# Notebook: a nanobody against a PNPOx-type domain from Eubacteriales

The target was a pyridoxamine 5'-phosphate oxidase N-terminal domain-containing protein from Eubacteriales; the sequence used may be a single domain of it. The binder was a nanobody, a single antibody domain that reaches its target mainly through three loops. All structures and outcomes here were computed, not measured: each reported effect rests on how a structure prediction model judged the interface.

Target sequence: MAKITSEMREFVKREHCLVATADQDGCPNLAVKGSTMVIDEETLAFGELRSGKTYHNIIKNPLVLMVAANLYKRTGYRFLGEAKLITEGILADRFAEMFATMGNPHPLAVVQVKVKEIFDLRGKRLE

Starting design: DVQLVESGGGLVQPGGSLRLSCAASESIYDFFYSAWYRQGPGEQRELVAVIAPKDRIKYADSVKGRFTISRDNAKNMVYLLMSNLRPEDTAVYYCNRDGRDPWGQGTQVTVSS

Modelled complex:
Amino acid sequence: MAKITSEMREFVKREHCLVATADQDGCPNLAVKGSTMVIDEETLAFGELRSGKTYHNIIKNPLVLMVAANLYKRTGYRFLGEAKLITEGILADRFAEMFATMGNPHPLAVVQVKVKEIFDLRGKRLE
Amino acid sequence: DVQLVESGGGLVQPGGSLRLSCAASESIYDFFYSAWYRQGPGEQRELVAVIAPKDRIKYADSVKGRFTISRDNAKNMVYLLMSNLRPEDTAVYYCNRDGRDPWGQGTQVTVSS
């Protein structure tokens, strides 16, 4: 039931984003995902170019934590959510087109994250 | 739904500068990237500059080093600063989002001595 506000949407569009995932044993992975954006009031998404640790962790454990932060201003958000891998449809087509326009390879998948809880950088629950 | 209005074009001598602006009619809408395109007489519309999330930017080779795309997220504005203009830059310039309809009327840039 977390709602992504307009302020959060603009922050995510502007600032660097990282995605934390874990395998079934809880072994963590952290990656920078530059294409991260808000899709609607409950959903973030990013393009995944590679069959790497983030991709494989999500297959086995869809719980993810996404962080958008500005280190100079010490501001940001943490988005706890559940990921799905999308390989076709309108969202996948839009990400593929954006990647092609920027001169990047076609994404392997789009990671769609339905947000469950939102926190500030200190871990205080906002939503 | 959202209308994009280009402005700032005009007649300029070679070597001159212009700053194009792109205003949206509404501040609320979803899109992945903003871009400037141009279309010369009898030519196809071509991509000039792109600004994507996290301010990731790409330029066409023909304008690299001379043009700068930027945006003001608070005002929902996108800009194209054009420097060291050449006659080959003469075109109608369009801003657009995601390469999709609708397109605005554009703004004419003419580089001539």
């Amino acid at each position: 039931m977390a709602k992504i506000t307009s302020e959060m949407r603009e922050f995510v569009k502007r600032e660097h984003c990282l995605v934390a995932t874990a395998d079934q044993d809880g072994c963590p992975n952290l990656a920078v995902k530059g294409s991260t954006m808000v899709i609607d009031e409950e959903t973030l998404a990013f393009g995944e170019l590679r069959s790497g640790k983030t991709y494989h962790n999500i297959i086995k454990n869809p719980l993810v934590l996404m962080v958008a932060a500005n280190l100079y201003k010490r501001t940001g958000y943490r988005f706890l959510g559940e990921a799905k891998l999308i390989t076709e449809g309108i969202l996948a087509d839009r990400f593929a087109e954006m990647f092609a326009t920027m001169g990047n390879p076609h994404p392997l998948a789009v990671v769609q994250v339905k947000v469950k809880e939102i926190f500030d950088l200190r871990g205080k629950r906002l939503e | 739904d959202v209308q994009l209005v280009e402005s700032g074009g005009g007649l300029v001598q070679p070597g001159g500068s212009l700053r194009l602006s792109c205003a949206a009619s509404e501040s609320i809408y979803d899109f992945f990237y903003s871009a400037w395109y141009r279309q010369g007489p009898g030519e196809q519309r071509e991509l000039v500059a792109v600004i994507a999330p996290k301010d990731r930017i790409k330029y066409a080779d023909s304008v690299k080093g001379r043009f700068t795309i930027s945006r003001d997220n608070a005002k929902n504005m996108v800009y194209l600063l054009m420097s060291n203009l050449r006659p080959e830059d003469t075109a109608v310039y369009y801003c657009n989002r995601d390469g999709r309809d609708p397109w605005g009327q554009g703004t004419q840039v003419t580089v001539s001595s």

Residues are numbered sequentially along each chain, not by an antibody scheme.

In the starting model, the binder's first loop placed Phe32 against target residues Met37, Arg94, Phe95 and Met98, while Tyr33 hydrogen-bonded to Glu97 and also touched Met98 and Thr101. In the second loop, Val50, Ala52 and Lys58 lay near target Met102, and Pro53 sat on Met37. The side chain of Lys54 hydrogen-bonded to the backbone of target Val12 and Thr36, and its own backbone paired with that of Lys13. In the third loop, Asp98 formed a salt bridge with target Arg94, with binder Arg100 close to that same arginine.

Each step below made one or two changes to the best design so far.

## Step 1: F31W/F32R

This step changed two neighbors in the first loop, Phe31 to Trp and Phe32 to Arg. The pair was predicted to be severely damaging, and the best design so far stayed as it was. Phe31 had only grazed target Lys13, Met37 and Arg94, whereas Phe32 was in full contact with Met37, Arg94, Phe95 and Met98. The model could not place the variant reliably, so there were no new contacts to read. A positive charge at 32, near Arg94 and among nonpolar side chains, may have contributed, but the two changes were not separated.

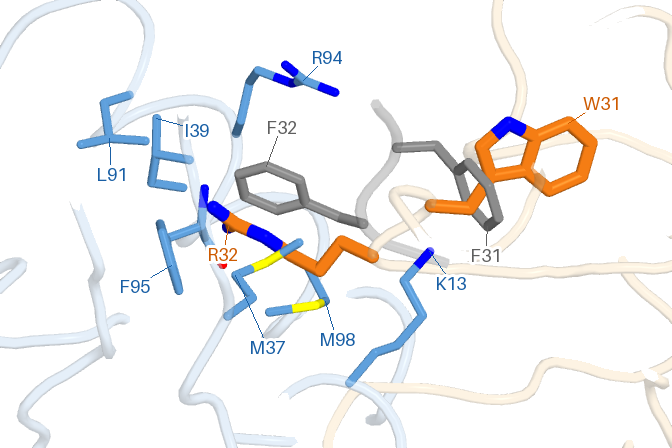
F31W/F32R laid onto the earlier design's pose, with old side chains gray, new ones orange and target residues, including Met37, Arg94, Phe95 and Met98, blue. The close-ups each come from a single predicted structure, whose polar contacts are dashed; the text follows the consensus of the predictions, so the two can differ.

## Step 2: F31R

Here Phe31 alone became Arg. The change was expected to reduce affinity greatly, and it was not kept. Phe31 made only marginal contact with target Lys13, Met37 and Arg94, and the arginine variant had no dependable pose. Since two of those three neighbors are positively charged, repulsion is a plausible reason.

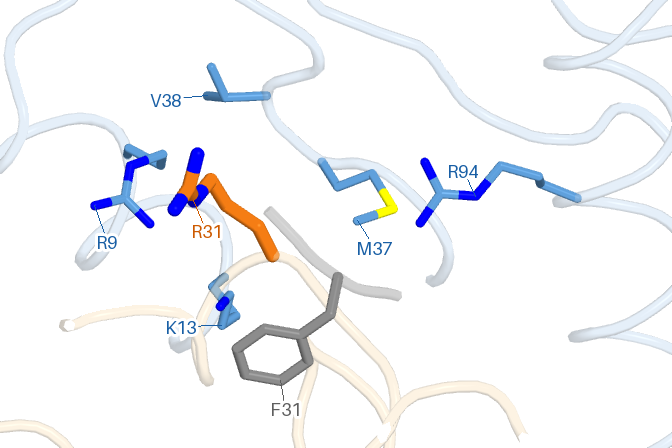
F31R laid onto the earlier design's pose, with target residues Lys13, Met37 and Arg94 among those drawn.

## Step 3: P53R

In the second loop, Pro53 was replaced by Arg. This was expected to hurt badly, so the proline stayed. Pro53 had rested on target Met37, a nonpolar partner; how the arginine would sit could not be modelled with confidence. A large charged group probably suits that spot poorly.

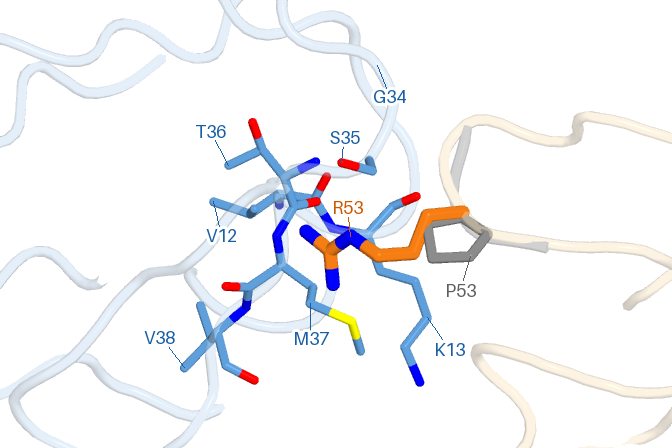
P53R laid onto the earlier design's pose, with target residues Lys13, Gly34, Thr36 and Met37 among those drawn.

## Step 4: F32Y

Phe32 became Tyr, which keeps the aromatic ring and adds a hydroxyl. Even so, the variant was expected to be a much weaker binder, and the change was dropped. The phenylalanine had been touching target Met37, Arg94, Phe95 and Met98; the tyrosine version gave no reliable pose. The likely problem is the added polar group in a mostly nonpolar setting.

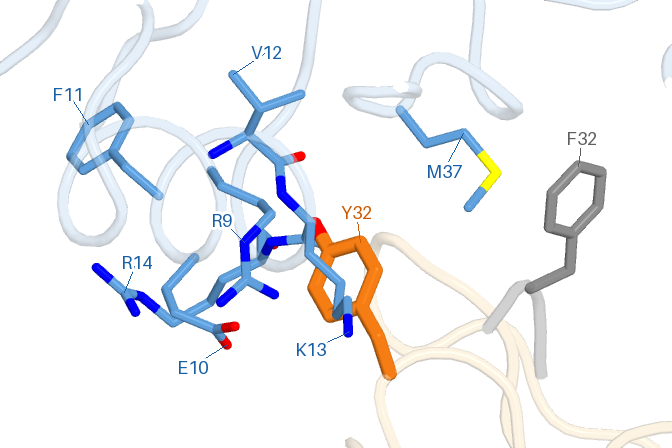
F32Y laid onto the earlier design's pose, with target residues Arg9, Lys13 and Met37 among those drawn.

## Step 5: K58R

Late in the second loop, Lys58 was changed to Arg, with the positive charge retained. The change was predicted to be advantageous and was carried forward. Lys58 had only touched target Met102. Arg58 kept that contact, added Gly103, and its side chain hydrogen-bonded to the backbone of Thr101. Elsewhere, binder Leu47 now met Thr101 and Pro53 met Lys13. The new hydrogen bond is a reasonable explanation for the gain.

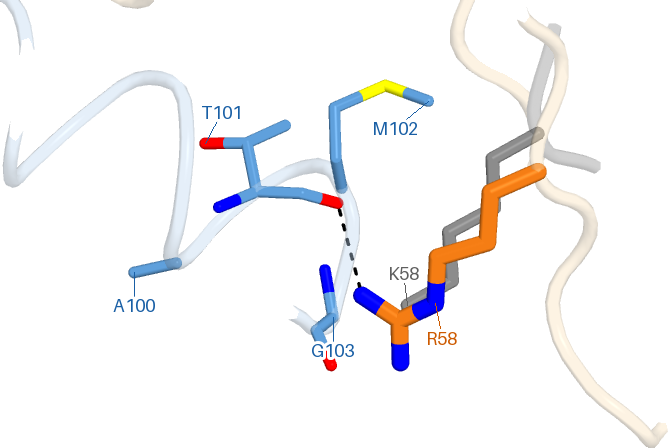
K58R, with target residues Ala100, Thr101, Met102 and Gly103 drawn.

## Step 6: Y33F

Tyr33, in the first loop, lost its hydroxyl and became Phe. The resulting design was expected to be a stronger binder, and Phe33 joined Arg58 in the best design so far. Tyr33 had been hydrogen-bonded to target Glu97 and Thr101. Phe33 gave up both bonds yet still lay against Glu97, Met98 and Thr101. Perhaps the aromatic contact mattered more than the polar one, though the contacts alone do not show why losing hydrogen bonds should help.

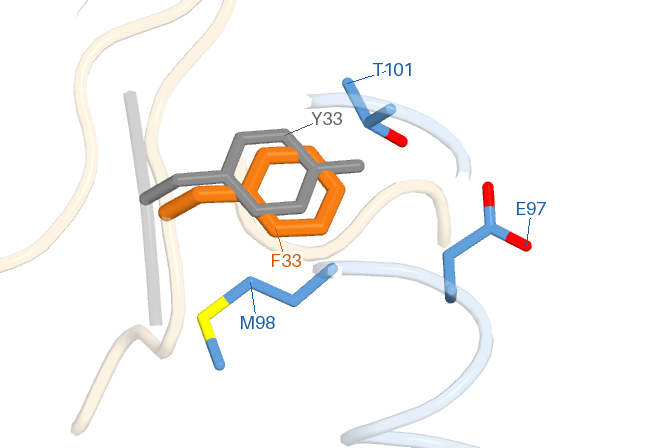
Y33F, with target residues Glu97, Met98 and Thr101 drawn.

## Step 7: F32D/V50I

Phe32 became Asp in the first loop while Val50 became Ile in the second. Together they were predicted to be highly damaging, and neither was kept. Phe32 now reached target Ile39 as well as Met37, Arg94, Phe95 and Met98; Val50 touched Thr101 and Met102. No trustworthy pose came back. Placing a charged, nonaromatic residue among so many nonpolar neighbors is the more obvious suspect, but the step did not test it alone.

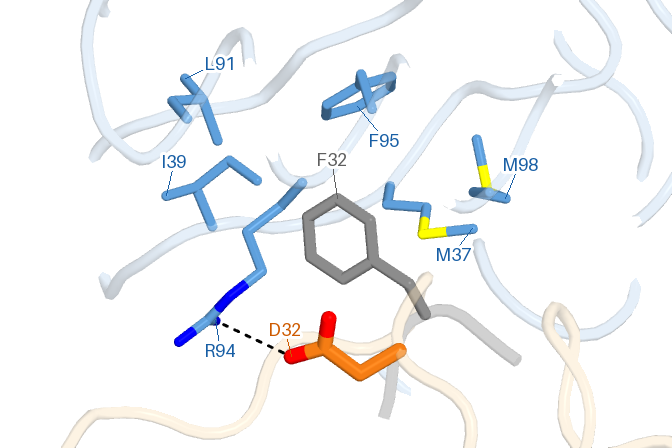
F32D, with target residues Met37, Ile39, Arg94, Phe95 and Met98 among those drawn.

## Step 8: R100T

In the third loop, Arg100 was exchanged for the small, uncharged Thr. The change was expected to reduce affinity sharply, and Arg100 remained. This was surprising on paper: Arg100 sat near target Arg94, a pairing of like charges that threonine should relieve. The variant could not be placed reliably, and the recorded contacts do not explain the loss.

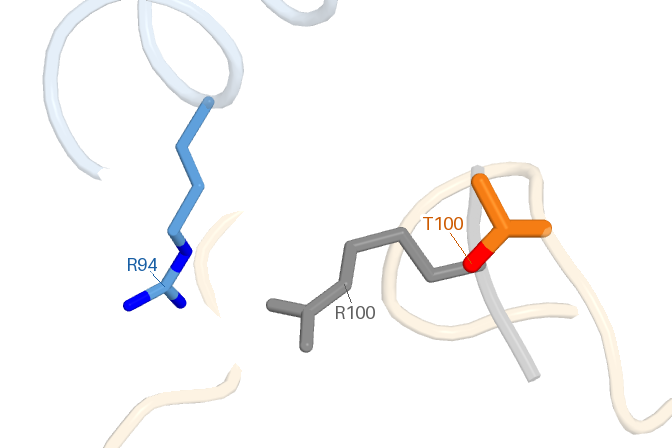
R100T laid onto the earlier design's pose, with target residue Arg94 drawn.

## Step 9: F33A

Phe33 was cut back to Ala. This was expected to hurt a great deal, and the phenylalanine was retained. It had covered target Glu97, Met98 and Thr101, while the alanine variant had no confident placement. The simplest inference is that alanine is too small to fill the space.

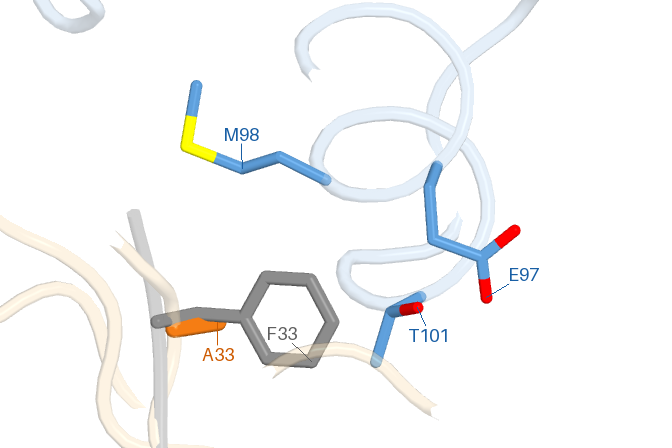
F33A laid onto the earlier design's pose, with target residues Glu97, Met98 and Thr101 drawn.

## Step 10: F33H

The same position was given His, which has a ring but a polar one. It was predicted to be strongly damaging and was set aside. Again Phe33's contacts with target Glu97, Met98 and Thr101 had no readable replacement. Polarity may be the fault here, as histidine is aromatic but far less greasy than phenylalanine.

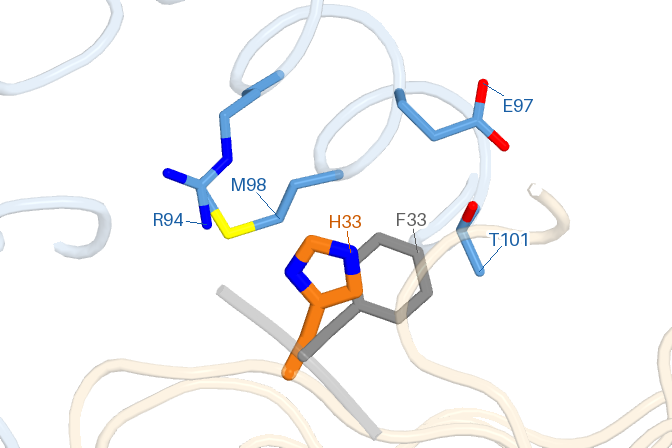
F33H laid onto the earlier design's pose, with target residues Arg94, Glu97, Met98 and Thr101 drawn.

## Step 11: V50Q/D98K

Val50 became Gln in the second loop and Asp98 became Lys in the third. The double variant was expected to be a far weaker binder, leaving the best design so far unchanged. Val50 had touched target Thr101 and Met102, and Asp98 had formed the salt bridge with Arg94. With no reliable pose, the blame cannot be divided, although D98K would set a positive charge against Arg94.

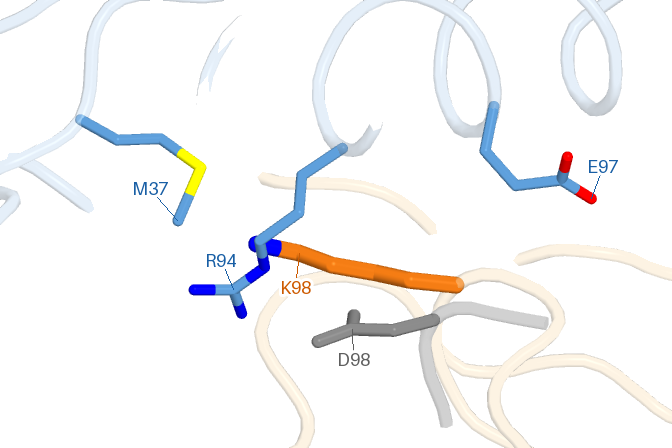
D98K laid onto the earlier design's pose, with target residues Met37, Arg94 and Glu97 drawn.

## Step 12: D98Y

This time Asp98 was changed alone, to Tyr. The change was expected to reduce affinity heavily and was not adopted. Tyrosine carries no negative charge, so it could not keep the salt bridge with target Arg94, which is the probable reason. The model offered no dependable new contacts.

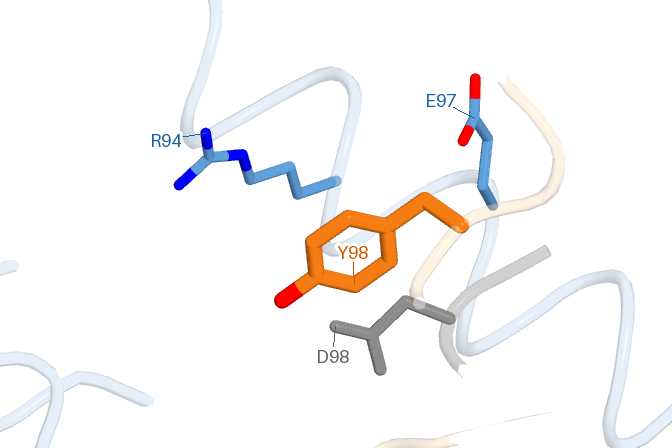
D98Y, with target residues Arg94 and Glu97 drawn.

## Step 13: P53Q/I57L

Two second-loop residues changed: Pro53 to Gln and Ile57 to Leu. The pair was expected to enhance affinity, and both were carried forward. Gln53 met the same target residues as Pro53, Lys13 and Met37, and Leu57 grazed Met102 just as Ile57 had. Nearby, binder Arg56 gained contact with Gly34 while Ala52 lost Met102. These small shifts do not clearly account for the improvement, and the two changes cannot be credited separately.

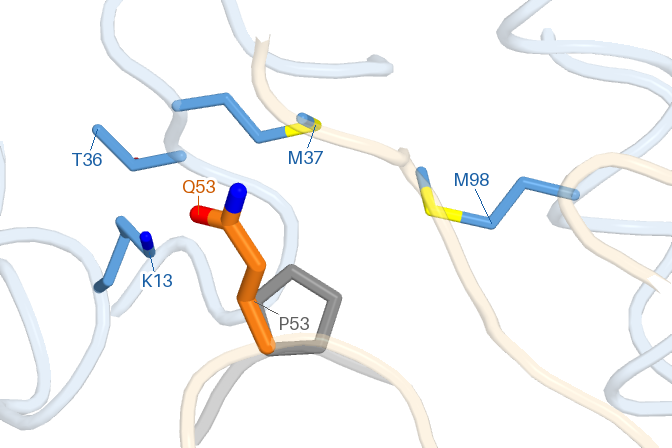
P53Q, with target residues Lys13, Thr36, Met37 and Met98 drawn.

## Step 14: F32L

Phe32 became Leu, still nonpolar but without the ring. The variant was expected to be a weaker binder, though without the steep drop seen in the earlier losing steps, and Phe32 stayed. Leu32 touched the same target residues: Met37, Arg94, Phe95 and Met98. The contact list therefore does not separate the two; loss of the aromatic ring is a likely cause.

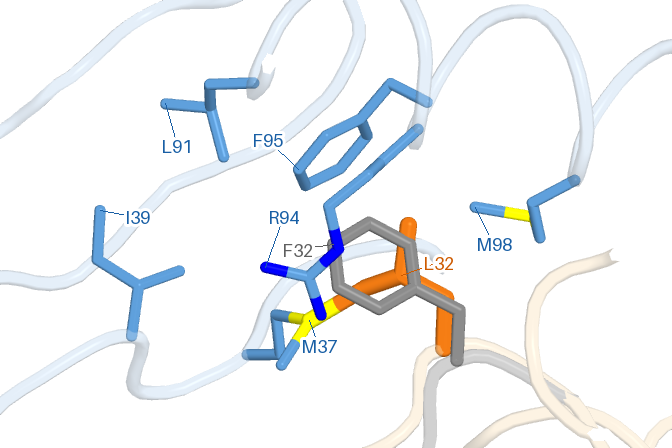
F32L, with target residues Met37, Ile39, Arg94, Phe95 and Met98 among those drawn.

## Step 15: F33L

The matching swap was made next door, Phe33 to Leu. It was predicted to be very damaging and was rejected. Leu33 kept target Met98 and Thr101 and gained Met102, but lost Glu97. Binder Asp98 now lay near Glu97, two negative charges together, and Arg56 lost its contact with Gly34. A nonpolar side chain without a ring seems not to be enough here.

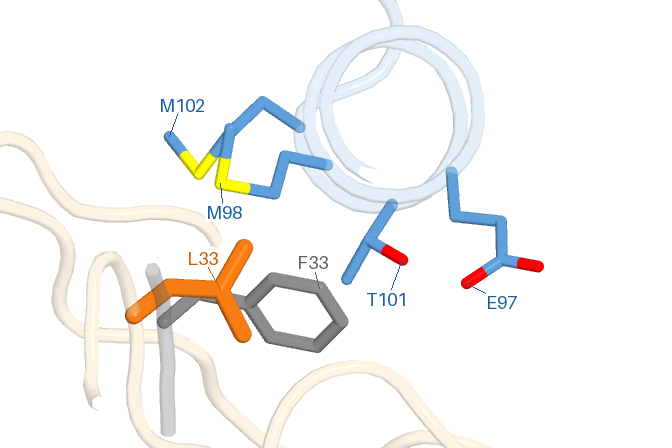
F33L, with target residues Glu97, Met98, Thr101 and Met102 drawn.

## Step 16: D30F/R58K

Asp30 in the first loop became Phe, and Arg58 went back to Lys. Together they were expected to hurt severely, and neither was accepted. Asp30 had made salt bridges with target Arg9 and Lys13, despite nearby Glu10; Phe30 instead lay on Met37, Val38 and Ile39. Lys58 kept Met102 but lost the hydrogen bond to Thr101's backbone and the contact with Gly103. Both losses could matter, and the step did not separate them.

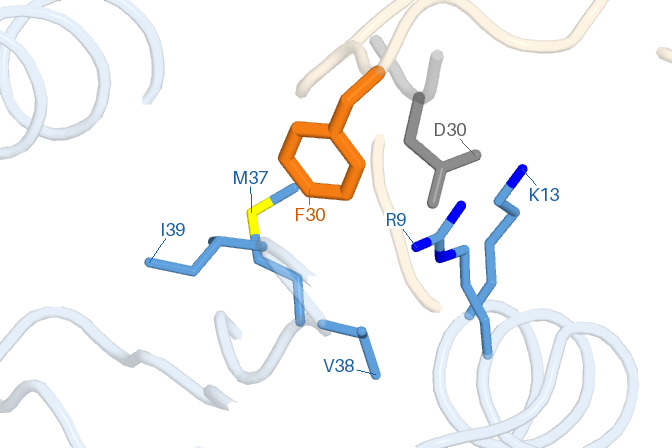
D30F, with target residues Arg9, Lys13, Met37, Val38 and Ile39 drawn.

## Step 17: K54T/R58L

In the second loop, Lys54 became Thr and Arg58 became Leu. The double variant was predicted to be greatly damaging, so both originals stayed. Lys54's side chain had hydrogen-bonded to the backbone of target Val12, Glu15 and Thr36, and Arg58's to that of Thr101. Neither replacement carries a positive charge or the same reach, which may explain the result, but no reliable pose showed what remained.

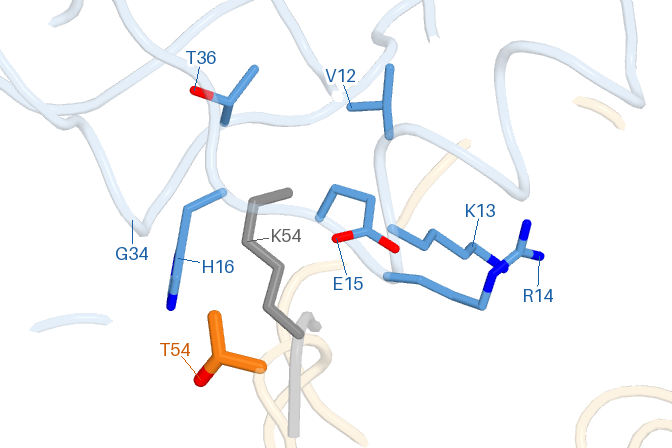
K54T, with target residues Val12, Lys13, Glu15, Gly34 and Thr36 among those drawn.

## Step 18: Q53F/R58K

Gln53 became Phe, again alongside Arg58 to Lys. The pair was expected to reduce affinity strongly and was turned down. Phe53 left target Lys13 and Met37 for Gly34, Ser35 and Met98, and binder Arg56 lost both its contact with Gly34 and its hydrogen bond to that residue's backbone. Lys58 still hydrogen-bonded to the backbone of Thr101 but no longer reached Gly103. The disturbance around Gly34 may have counted, though neither change can be singled out.

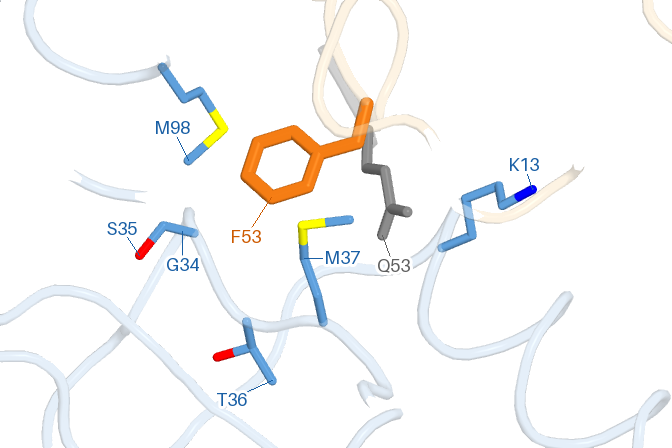
Q53F, with target residues Lys13, Gly34, Ser35, Met37 and Met98 among those drawn.

## Step 19: L57R/D98L

Leu57 became Arg in the second loop and Asp98 became Leu in the third. The combination was expected to be a much weaker binder, and it was discarded. Leu57 had scarcely met target Met102, whereas Asp98 held the salt bridge with Arg94, which leucine cannot form. That loss is the likelier cause, but with two changes and no dependable pose it remains an inference.

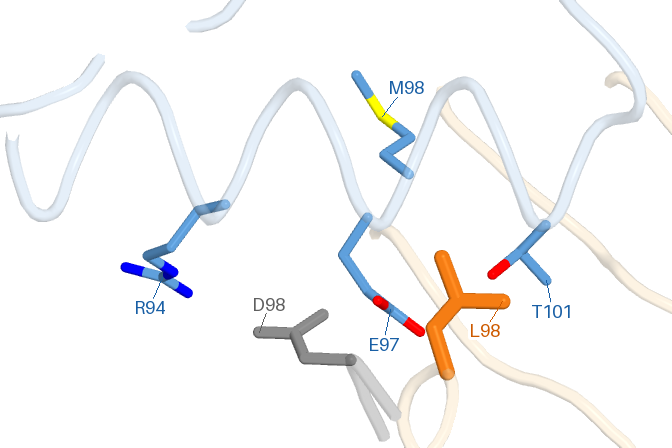
D98L laid onto the earlier design's pose, with target residues Arg94, Glu97, Met98 and Thr101 drawn.

## The overall best design

The best design was the one reached with P53Q/I57L, which also carried K58R and Y33F. It was expected to be a far stronger binder than the starting design, and its modelled interface was confident.

Final design: DVQLVESGGGLVQPGGSLRLSCAASESIYDFFFSAWYRQGPGEQRELVAVIAQKDRLRYADSVKGRFTISRDNAKNMVYLLMSNLRPEDTAVYYCNRDGRDPWGQGTQVTVSS

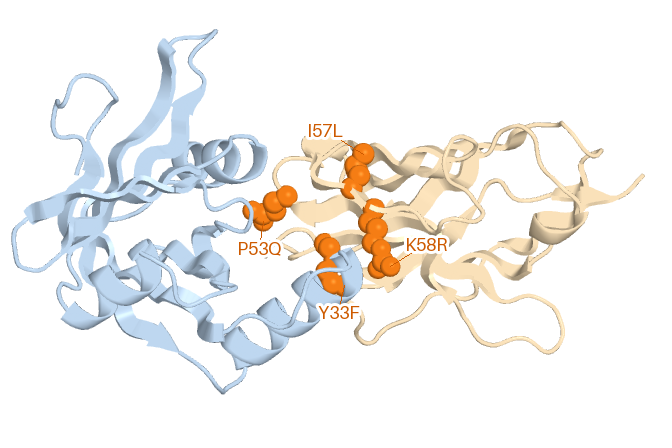
The whole final complex, with the target pale blue, the binder pale orange and the side chains that differ from the start shown as orange spheres.

## What this target wants from a binder

The predictions favor two phenylalanines in the first loop. Phe32 serves the patch formed by target Met37, Arg94, Phe95 and Met98; leucine there was worse and tyrosine much worse. Phe33 covers Glu97, Met98 and Thr101; it was preferred to tyrosine, while alanine, histidine and leucine all fell far behind. Both positions seem to want a ring that is also nonpolar. Beside them, arginine at 31 is best avoided, close as it is to Lys13 and Arg94.

Charge matters at the edges. The predictions favor a negative residue at 98 opposite target Arg94: tyrosine alone lost heavily, as did lysine and leucine in combinations. Asp30, facing Arg9 and Lys13, looks useful too, but was only tested together with another change. Arg100 is worth keeping, although its contacts do not say why.

In the second loop, arginine at 58 was preferred to lysine when tested alone, probably because it hydrogen-bonds to the backbone of Thr101. Lys54, with its hydrogen bonds to the target's backbone, appears valuable, but its replacement was never isolated. At 53, near Lys13 and Met37, arginine is to be avoided. Glutamine was favored there only together with leucine at 57, and phenylalanine failed only alongside a change at 58, so those two verdicts stay provisional. So does any lesson about Val50, which was only ever changed with a partner.